# Designing a helical minibinder against a YtxH domain-containing protein

The target was a YtxH domain-containing protein from Verrucomicrobiales, possibly a single domain of it. Its site was a long, mostly helical surface, rich in glutamate and aspartate and interrupted by a few basic side chains.

Target sequence: MKVNPSGQQVDTMKNYTLTTILGASALALMITSCESPQEEVREEKVEMKADAMEDKADQVRKDAEKNADMKEEQADAVRDNTDNEGAADSIEDNADATRKQGEQKADQIEEQADEVRETE

The starting design was an arginine-rich minibinder of 84 residues, with two helices joined by a loop.

Starting sequence: NPPLIQTIRLETRRIRQILRAKIQQLRDNDAQRARRARQRGNTEGAKEKRKRNRRRTQAMLQMIRMKMKMLRRIARMMIRMIRR

The two are predicted to dock like this:
Amino acid sequence: MKVNPSGQQVDTMKNYTLTTILGASALALMITSCESPQEEVREEKVEMKADAMEDKADQVRKDAEKNADMKEEQADAVRDNTDNEGAADSIEDNADATRKQGEQKADQIEEQADEVRETE
Amino acid sequence: NPPLIQTIRLETRRIRQILRAKIQQLRDNDAQRARRARQRGNTEGAKEKRKRNRRRTQAMLQMIRMKMKMLRRIARMMIRMIRR
Repeated sequence: MKVNPSGQQVDTMKNYTLTTILGASALALMITSCESPQEEVREEKVEMKADAMEDKADQVRKDAEKNADMKEEQADAVRDNTDNEGAADSIEDNADATRKQGEQKADQIEEQADEVRETE
Repeated sequence: NPPLIQTIRLETRRIRQILRAKIQQLRDNDAQRARRARQRGNTEGAKEKRKRNRRRTQAMLQMIRMKMKMLRRIARMMIRMIRR
């Protein structure tokens, strides 16, 4: 066989074994940490607050997208039912602004979450 | 090792700021493209193309956001291991 089964088999076993050893070593390091119970609770509270802020940022993005999609549908209805292209264009520009503002607000919340984590 | 932790935090923030700027640029480009497309007409085909372009932009943004979330998680894990 021109195929190198030993090389492939060794490489596959090496990758699987290496991933397992790295995962187990990281877990063992976390378990053997000597950090005090009070310090662990404080760090967990900080991470929970930061995670909640990131979830809020994601929700701000989702809400902005939903609102913008509704405005796009309104603009489509205006174009389909009237000759007022200017009104439809203005609604669609407002939808795009809504998306951008949502993204910027979410970015600000995530930056604040980073600052909360840096107090650790 | 406080200097190493500070370095990790600084580099993570720097990379995330670059990715956030890319997200905002993609948003601006998508809005400009949609505005120009509307000026050329509003046929059903043009409406579908605008929706398809927006879905494509959303997929790119989602990939970047996933990378930013992974970066945060890796940096947090590295810092916890250094502190312990």

Every structure and binding outcome here came from computation, not experiment. Each candidate carried mutations in the binder and was compared with the parent, the best design up to that point.

## The outer ends of the helices

R9Q gave a likely better binder than the starting design. In helix 1, Arg9 had hydrogen-bonded to the backbone of the target's Arg117 and rested against its Glu118. Gln9 kept only the Glu118 contact. Removing a positive charge near Arg117 may have helped, and this candidate became the parent.

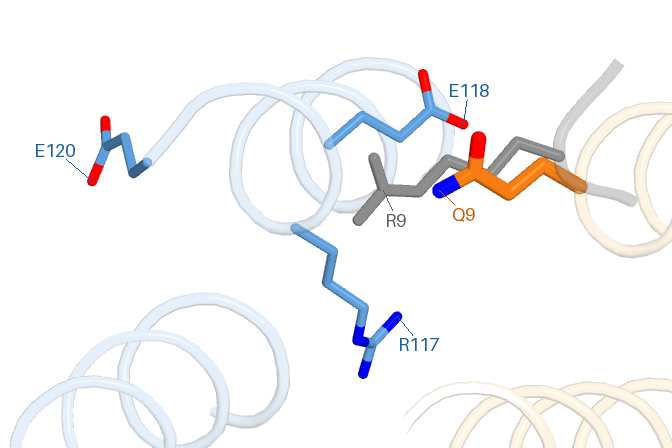
R9Q beside the target's Arg117, Glu118 and Glu120, with the old side chain gray, the new one orange and target residues blue. Dashes in these pictures mark polar contacts in a single prediction; a bond that most other predictions lack is treated as absent in the text.

K69Y was flagged as a possible affinity loss. Lys69, in helix 2, had formed a salt bridge with the target's Asp58, whereas tyrosine found no lasting partner and the binder moved. A neutral ring apparently could not replace that charge pair.

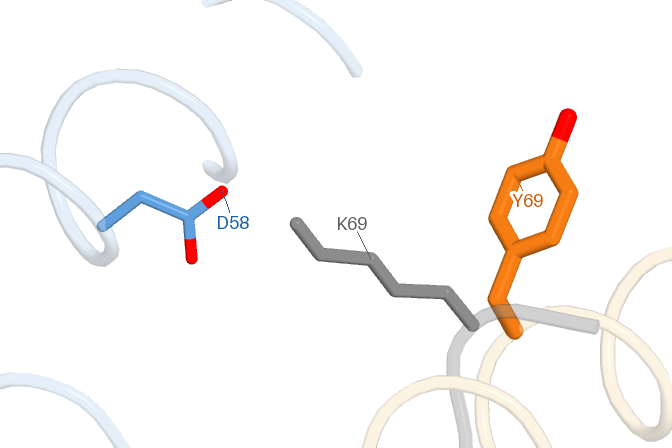
K69Y beside the target's Asp58.

With R13K, the binder was predicted to bind about as strongly as the parent. Lysine preserved the salt bridge from helix 1 to the target's Glu118, suggesting that either positive side chain would serve. The parent was retained.

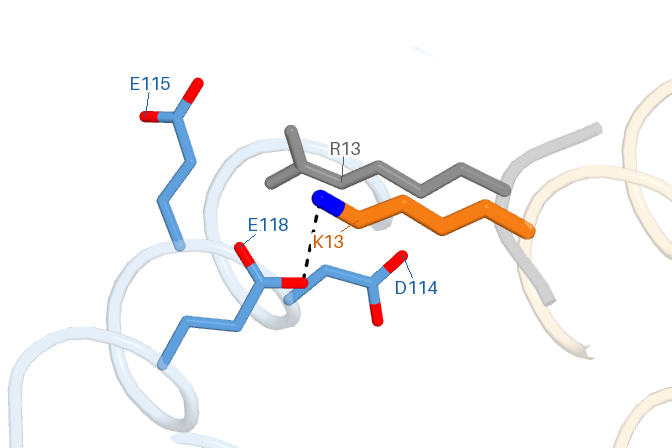
R13K with the target's Asp114, Glu115 and Glu118.

## Around the connecting loop and along the acidic surface

For predicted binding, A31L+R76E was very harmful. Ala31, in helix 1, had sat against the target's Asp96, while Arg76, in helix 2, had bridged to its Glu47, Asp51 and Glu54. The candidate could not be placed reliably on the target. Leucine may have crowded Asp96, or glutamate may have been repelled by the acidic cluster, but the effects could not be separated.

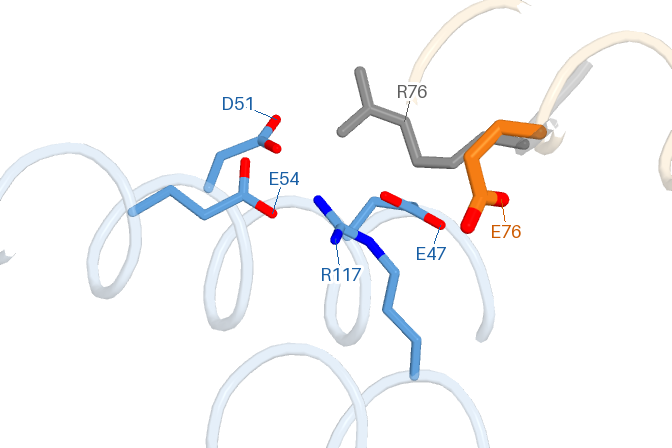
R76E laid onto the parent's pose, with the target's Glu47, Asp51, Glu54 and Arg117.

R50N left a much weaker predicted binder. Arg50, in helix 2, had merely lain near the target's similarly charged Arg79, yet with asparagine no dependable binding arrangement emerged. The contacts did not explain this.

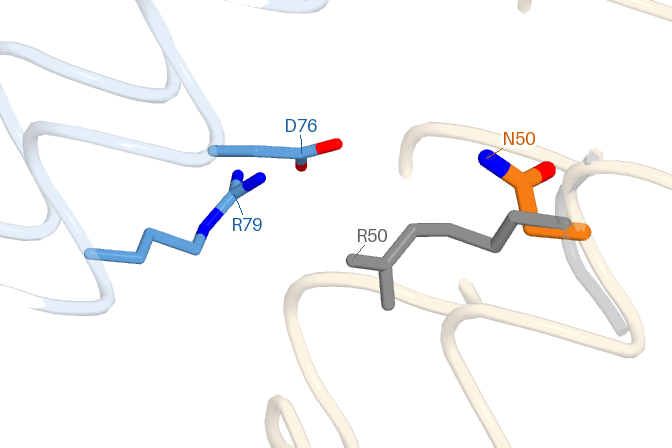
R50N laid onto the parent's pose, with the target's Asp76 and Arg79.

R13E produced a likely poorer binder than the parent. The salt bridge to the target's Glu118 disappeared, the binder repositioned, and its Asp28 lost the target's Lys100. Since lysine had been tolerated here, positive charge seemed to be what mattered.

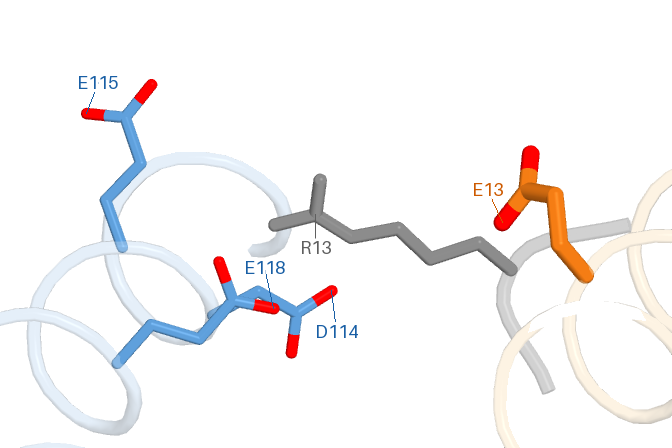
R13E with the target's Asp114, Glu115 and Glu118.

Q17R registered as probably neutral for affinity. Gln17, in helix 1, had lacked a consistent partner, and arginine reached the target's Glu111. However, the binder's Arg72 and Arg76 lost bridges to the target's Glu110 and Glu54, respectively, perhaps cancelling the gain. The mutation was not kept.

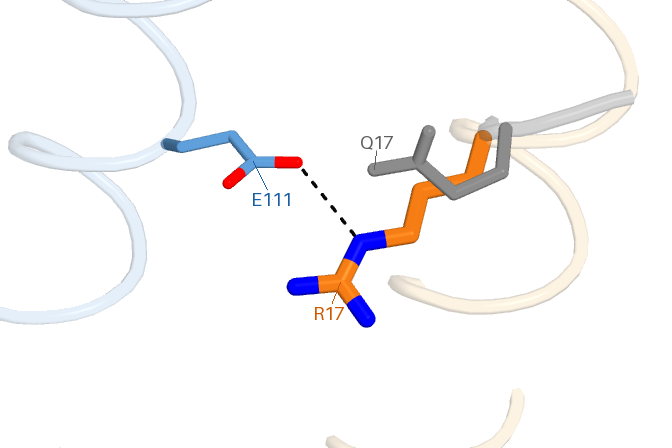
Q17R beside the target's Glu111.

## Helix 2 opposite the target's Arg117 and Arg61

With R76L, the binder was expected to bind more strongly. Leucine gave up the salt bridges to the target's Glu47, Asp51 and Glu54 but still leaned on its Arg117, and the binder settled differently. Keeping that contact without two positive charges side by side may have outweighed the lost bridges. This candidate became the parent.

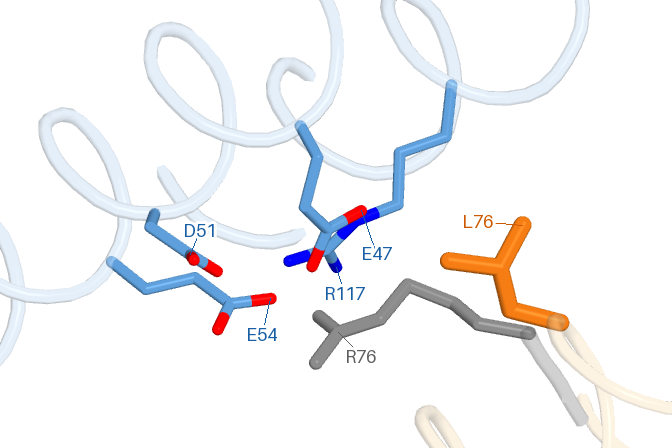
R76L with the target's Glu47, Asp51, Glu54 and Arg117.

For modelled binding, R72K was inconsequential. Like arginine, lysine lay against the target's Glu54 and formed a salt bridge with it, while remaining near its Arg117. Either long, positive side chain seemed adequate, and the parent kept Arg72.

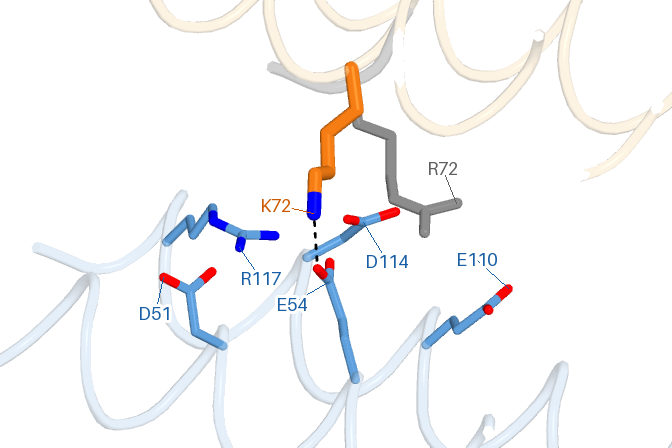
R72K with the target's Asp51, Glu54, Glu110, Asp114 and Arg117.

R65K left a far weaker predicted binder. Arg65 had rested against the target's Arg61 while bridging to its Glu103. Lysine stayed beside Arg61 but lost Glu103, as did the binder's Ile23. The shorter side chain plausibly kept the repulsion without the compensating bond, so conserving charge was not enough.

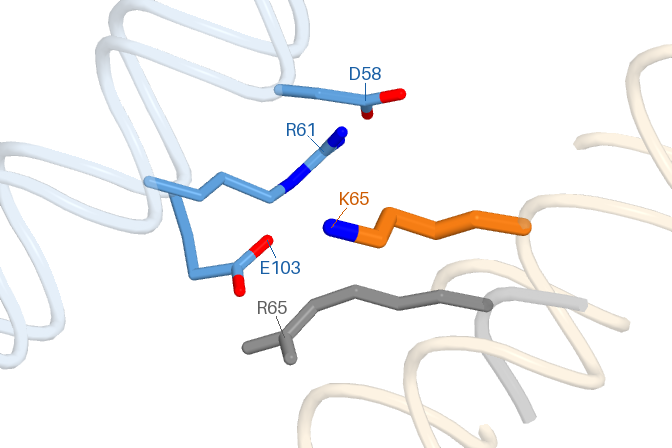
R65K with the target's Asp58, Arg61 and Glu103.

A31V+R72F yielded a likely poorer binder than the parent. Valine maintained contact with the target's Asp96, but phenylalanine abandoned its Glu54 for Asp114. The binder shifted, and its Arg73 picked up the target's Asp51 and Glu54. Losing the bridge from position 72 was a plausible cause, although valine could have contributed.

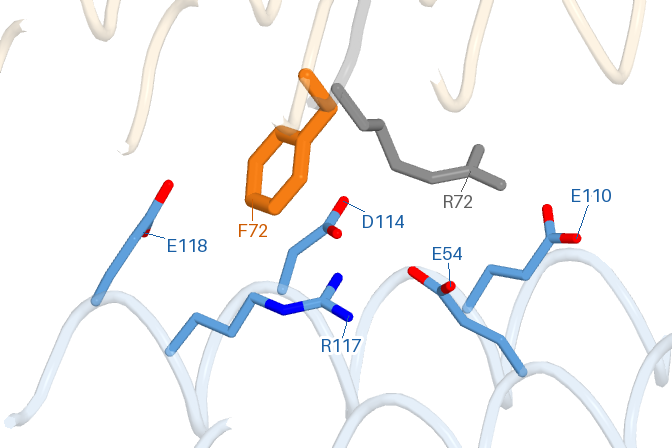
R72F with the target's Glu54, Glu110, Asp114, Arg117 and Glu118.

R72A was flagged for a large predicted affinity loss. Alanine lost the target's Glu54 and only grazed its Arg117. As the binder moved, its Arg27 also lost a salt bridge to the target's Glu65. This single mutation supported the inference that position 72 needed both reach and positive charge.

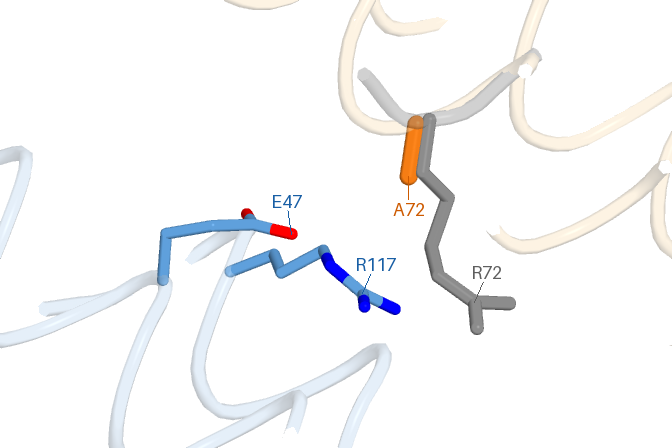
R72A with the parent laid onto the new pose, showing the target's Glu47 and Arg117.

## The middle of the interface, around the target's Glu65 and Glu103

With Q24M+Q58R, the binder was predicted to bind more strongly. In helix 1, Gln24 had only brushed the target's Lys100, whereas methionine lay across its Lys100, Glu103 and Gln104. In helix 2, Arg58 replaced a hydrogen bond to the target's Glu65 with salt bridges to Glu65 and Asp69, despite approaching its Arg99. Both packing and charge pairing may have helped, and the mutations entered the parent together.

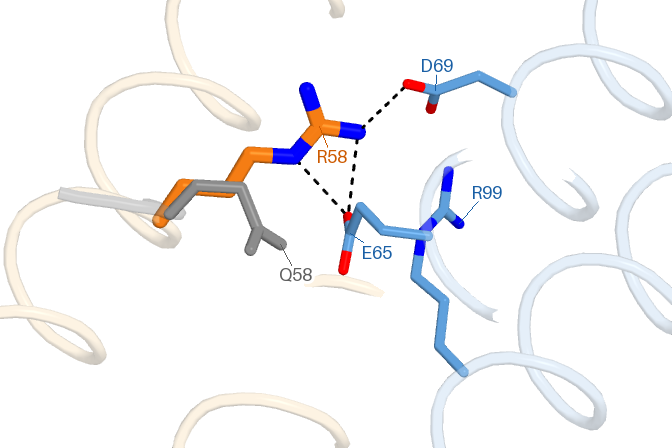
Q58R with the target's Glu65, Asp69 and Arg99.

For predicted binding, K47R+R65Y was beneficial. Near the loop, Arg47 kept lysine's bridge to the target's Asp80 and added one to its Asp76. Tyr65 rested against the target's Arg61 and Glu103 and hydrogen-bonded to the latter, with some repositioning of the binder. Unlike lysine, tyrosine preserved a bond to Glu103, and it brought no positive charge to Arg61. Neither mutation could be credited alone, and both were carried forward.

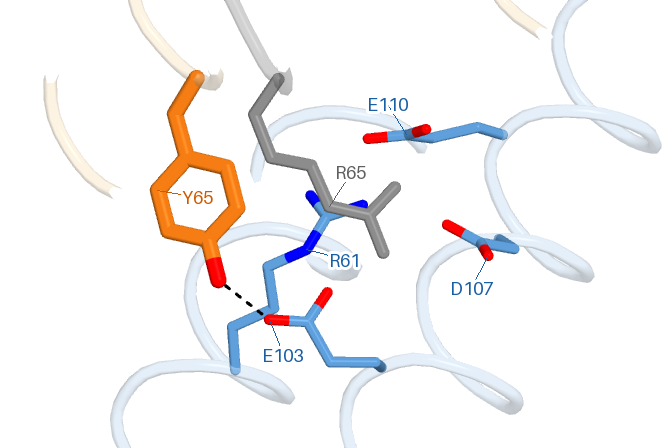
R65Y with the target's Arg61, Glu103, Asp107 and Glu110.

L61K+M68K left a weaker predicted binder. Both helix 2 positions had made little or no contact. Lys61 now bridged to the target's Glu65 and Glu103, and Lys68 to its Asp107 and Glu110, close to its Arg61. Meanwhile, the binder's Arg20 lost its bridge to Glu110, Ile23 lost Glu103, and Met24 lost Lys100. The lysines may have competed with helix 1 for the same surface.

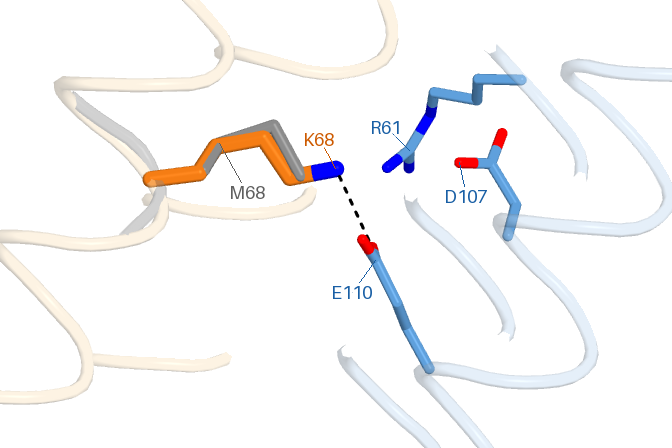
M68K with the target's Arg61, Asp107 and Glu110.

R27N+K67L gave a likely much poorer binder than the parent. Arg27, in helix 1, had bridged to the target's Glu65 and Glu103 and lain along its Arg99. Asparagine scarcely reached Glu103, and the binder shifted. Position 67, in helix 2, had no persistent target contact either way, which pointed to the loss of Arg27 without proving it.

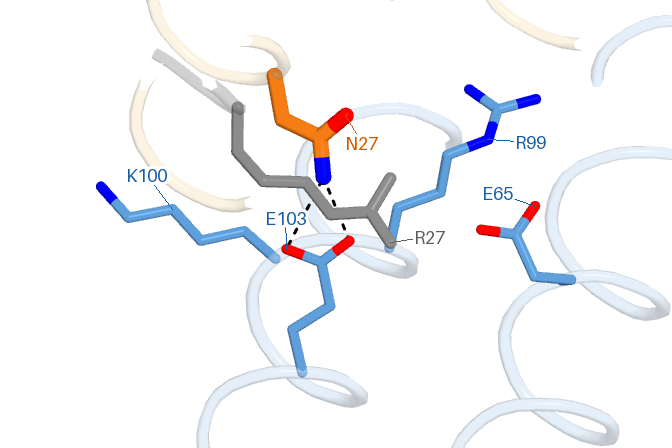
R27N with the target's Glu65, Arg99, Lys100 and Glu103.

M60E+L71V was flagged as probably making no difference to affinity. Neither helix 2 position engaged the target consistently, before or after mutation, which presumably explained the tolerance. The parent stayed unchanged.

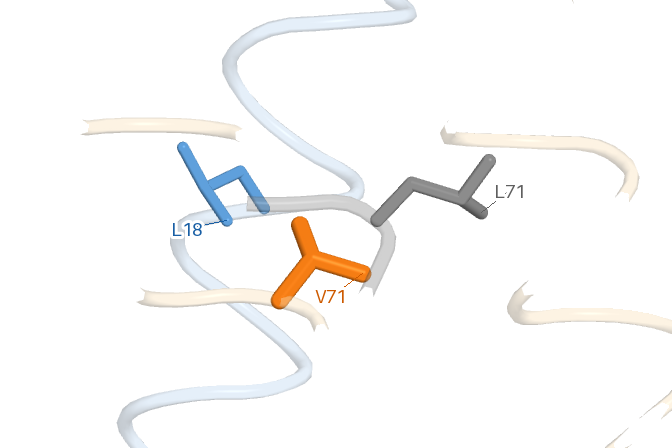
L71V with the target's Leu18.

## What the target wanted from a binder

The best design combined R9Q+Q24M+K47R+Q58R+R65Y+R76L. It was predicted to bind far better than the starting design, with a confidently modelled interface.

Final sequence: NPPLIQTIQLETRRIRQILRAKIMQLRDNDAQRARRARQRGNTEGAREKRKRNRRRTRAMLQMIYMKMKMLRRIALMMIRMIRR

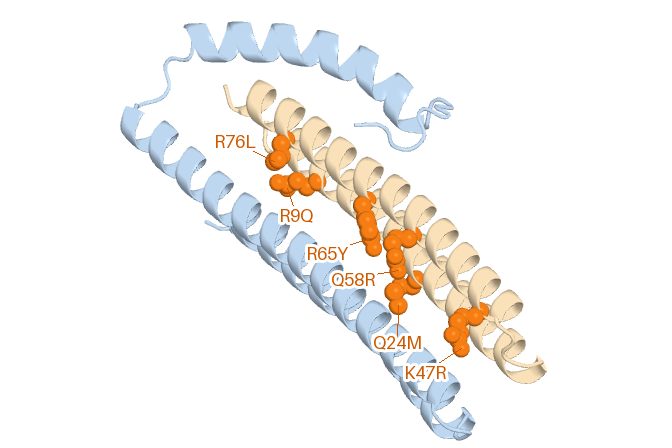
The final complex, with the target pale blue, the binder pale orange and side chains differing from the start as orange spheres.

The predictions favored long, positive side chains that reached specific acids on the target. Arginine or lysine suited binder position 13, opposite Glu118, and position 72, opposite Glu54, while Lys69 served Asp58. Evidence from paired mutations supported Arg27 facing Glu65 and Glu103, Arg47 facing Asp76 and Asp80, and Arg58 facing Glu65 and Asp69. The binder's Arg16, Arg20, Arg35, Arg38 and Arg54 also formed salt bridges but were never varied.

Beside the target's basic residues, the predictions often favored neutral side chains: Gln9 and Leu76 near Arg117 and, as members of pairs, Met24 on Lys100 and Tyr65 between Arg61 and Glu103. The binder's Arg50 was an unexplained exception worth keeping.

The predictions argued against glutamate at binder position 13, uncharged replacements at 69 or 72, and lysine at 65. They also cautioned, through paired mutations, against glutamate at 76, larger residues at 31, shortening Arg27, and adding lysines at 61 and 68, where helix 1 already engaged the nearby acids.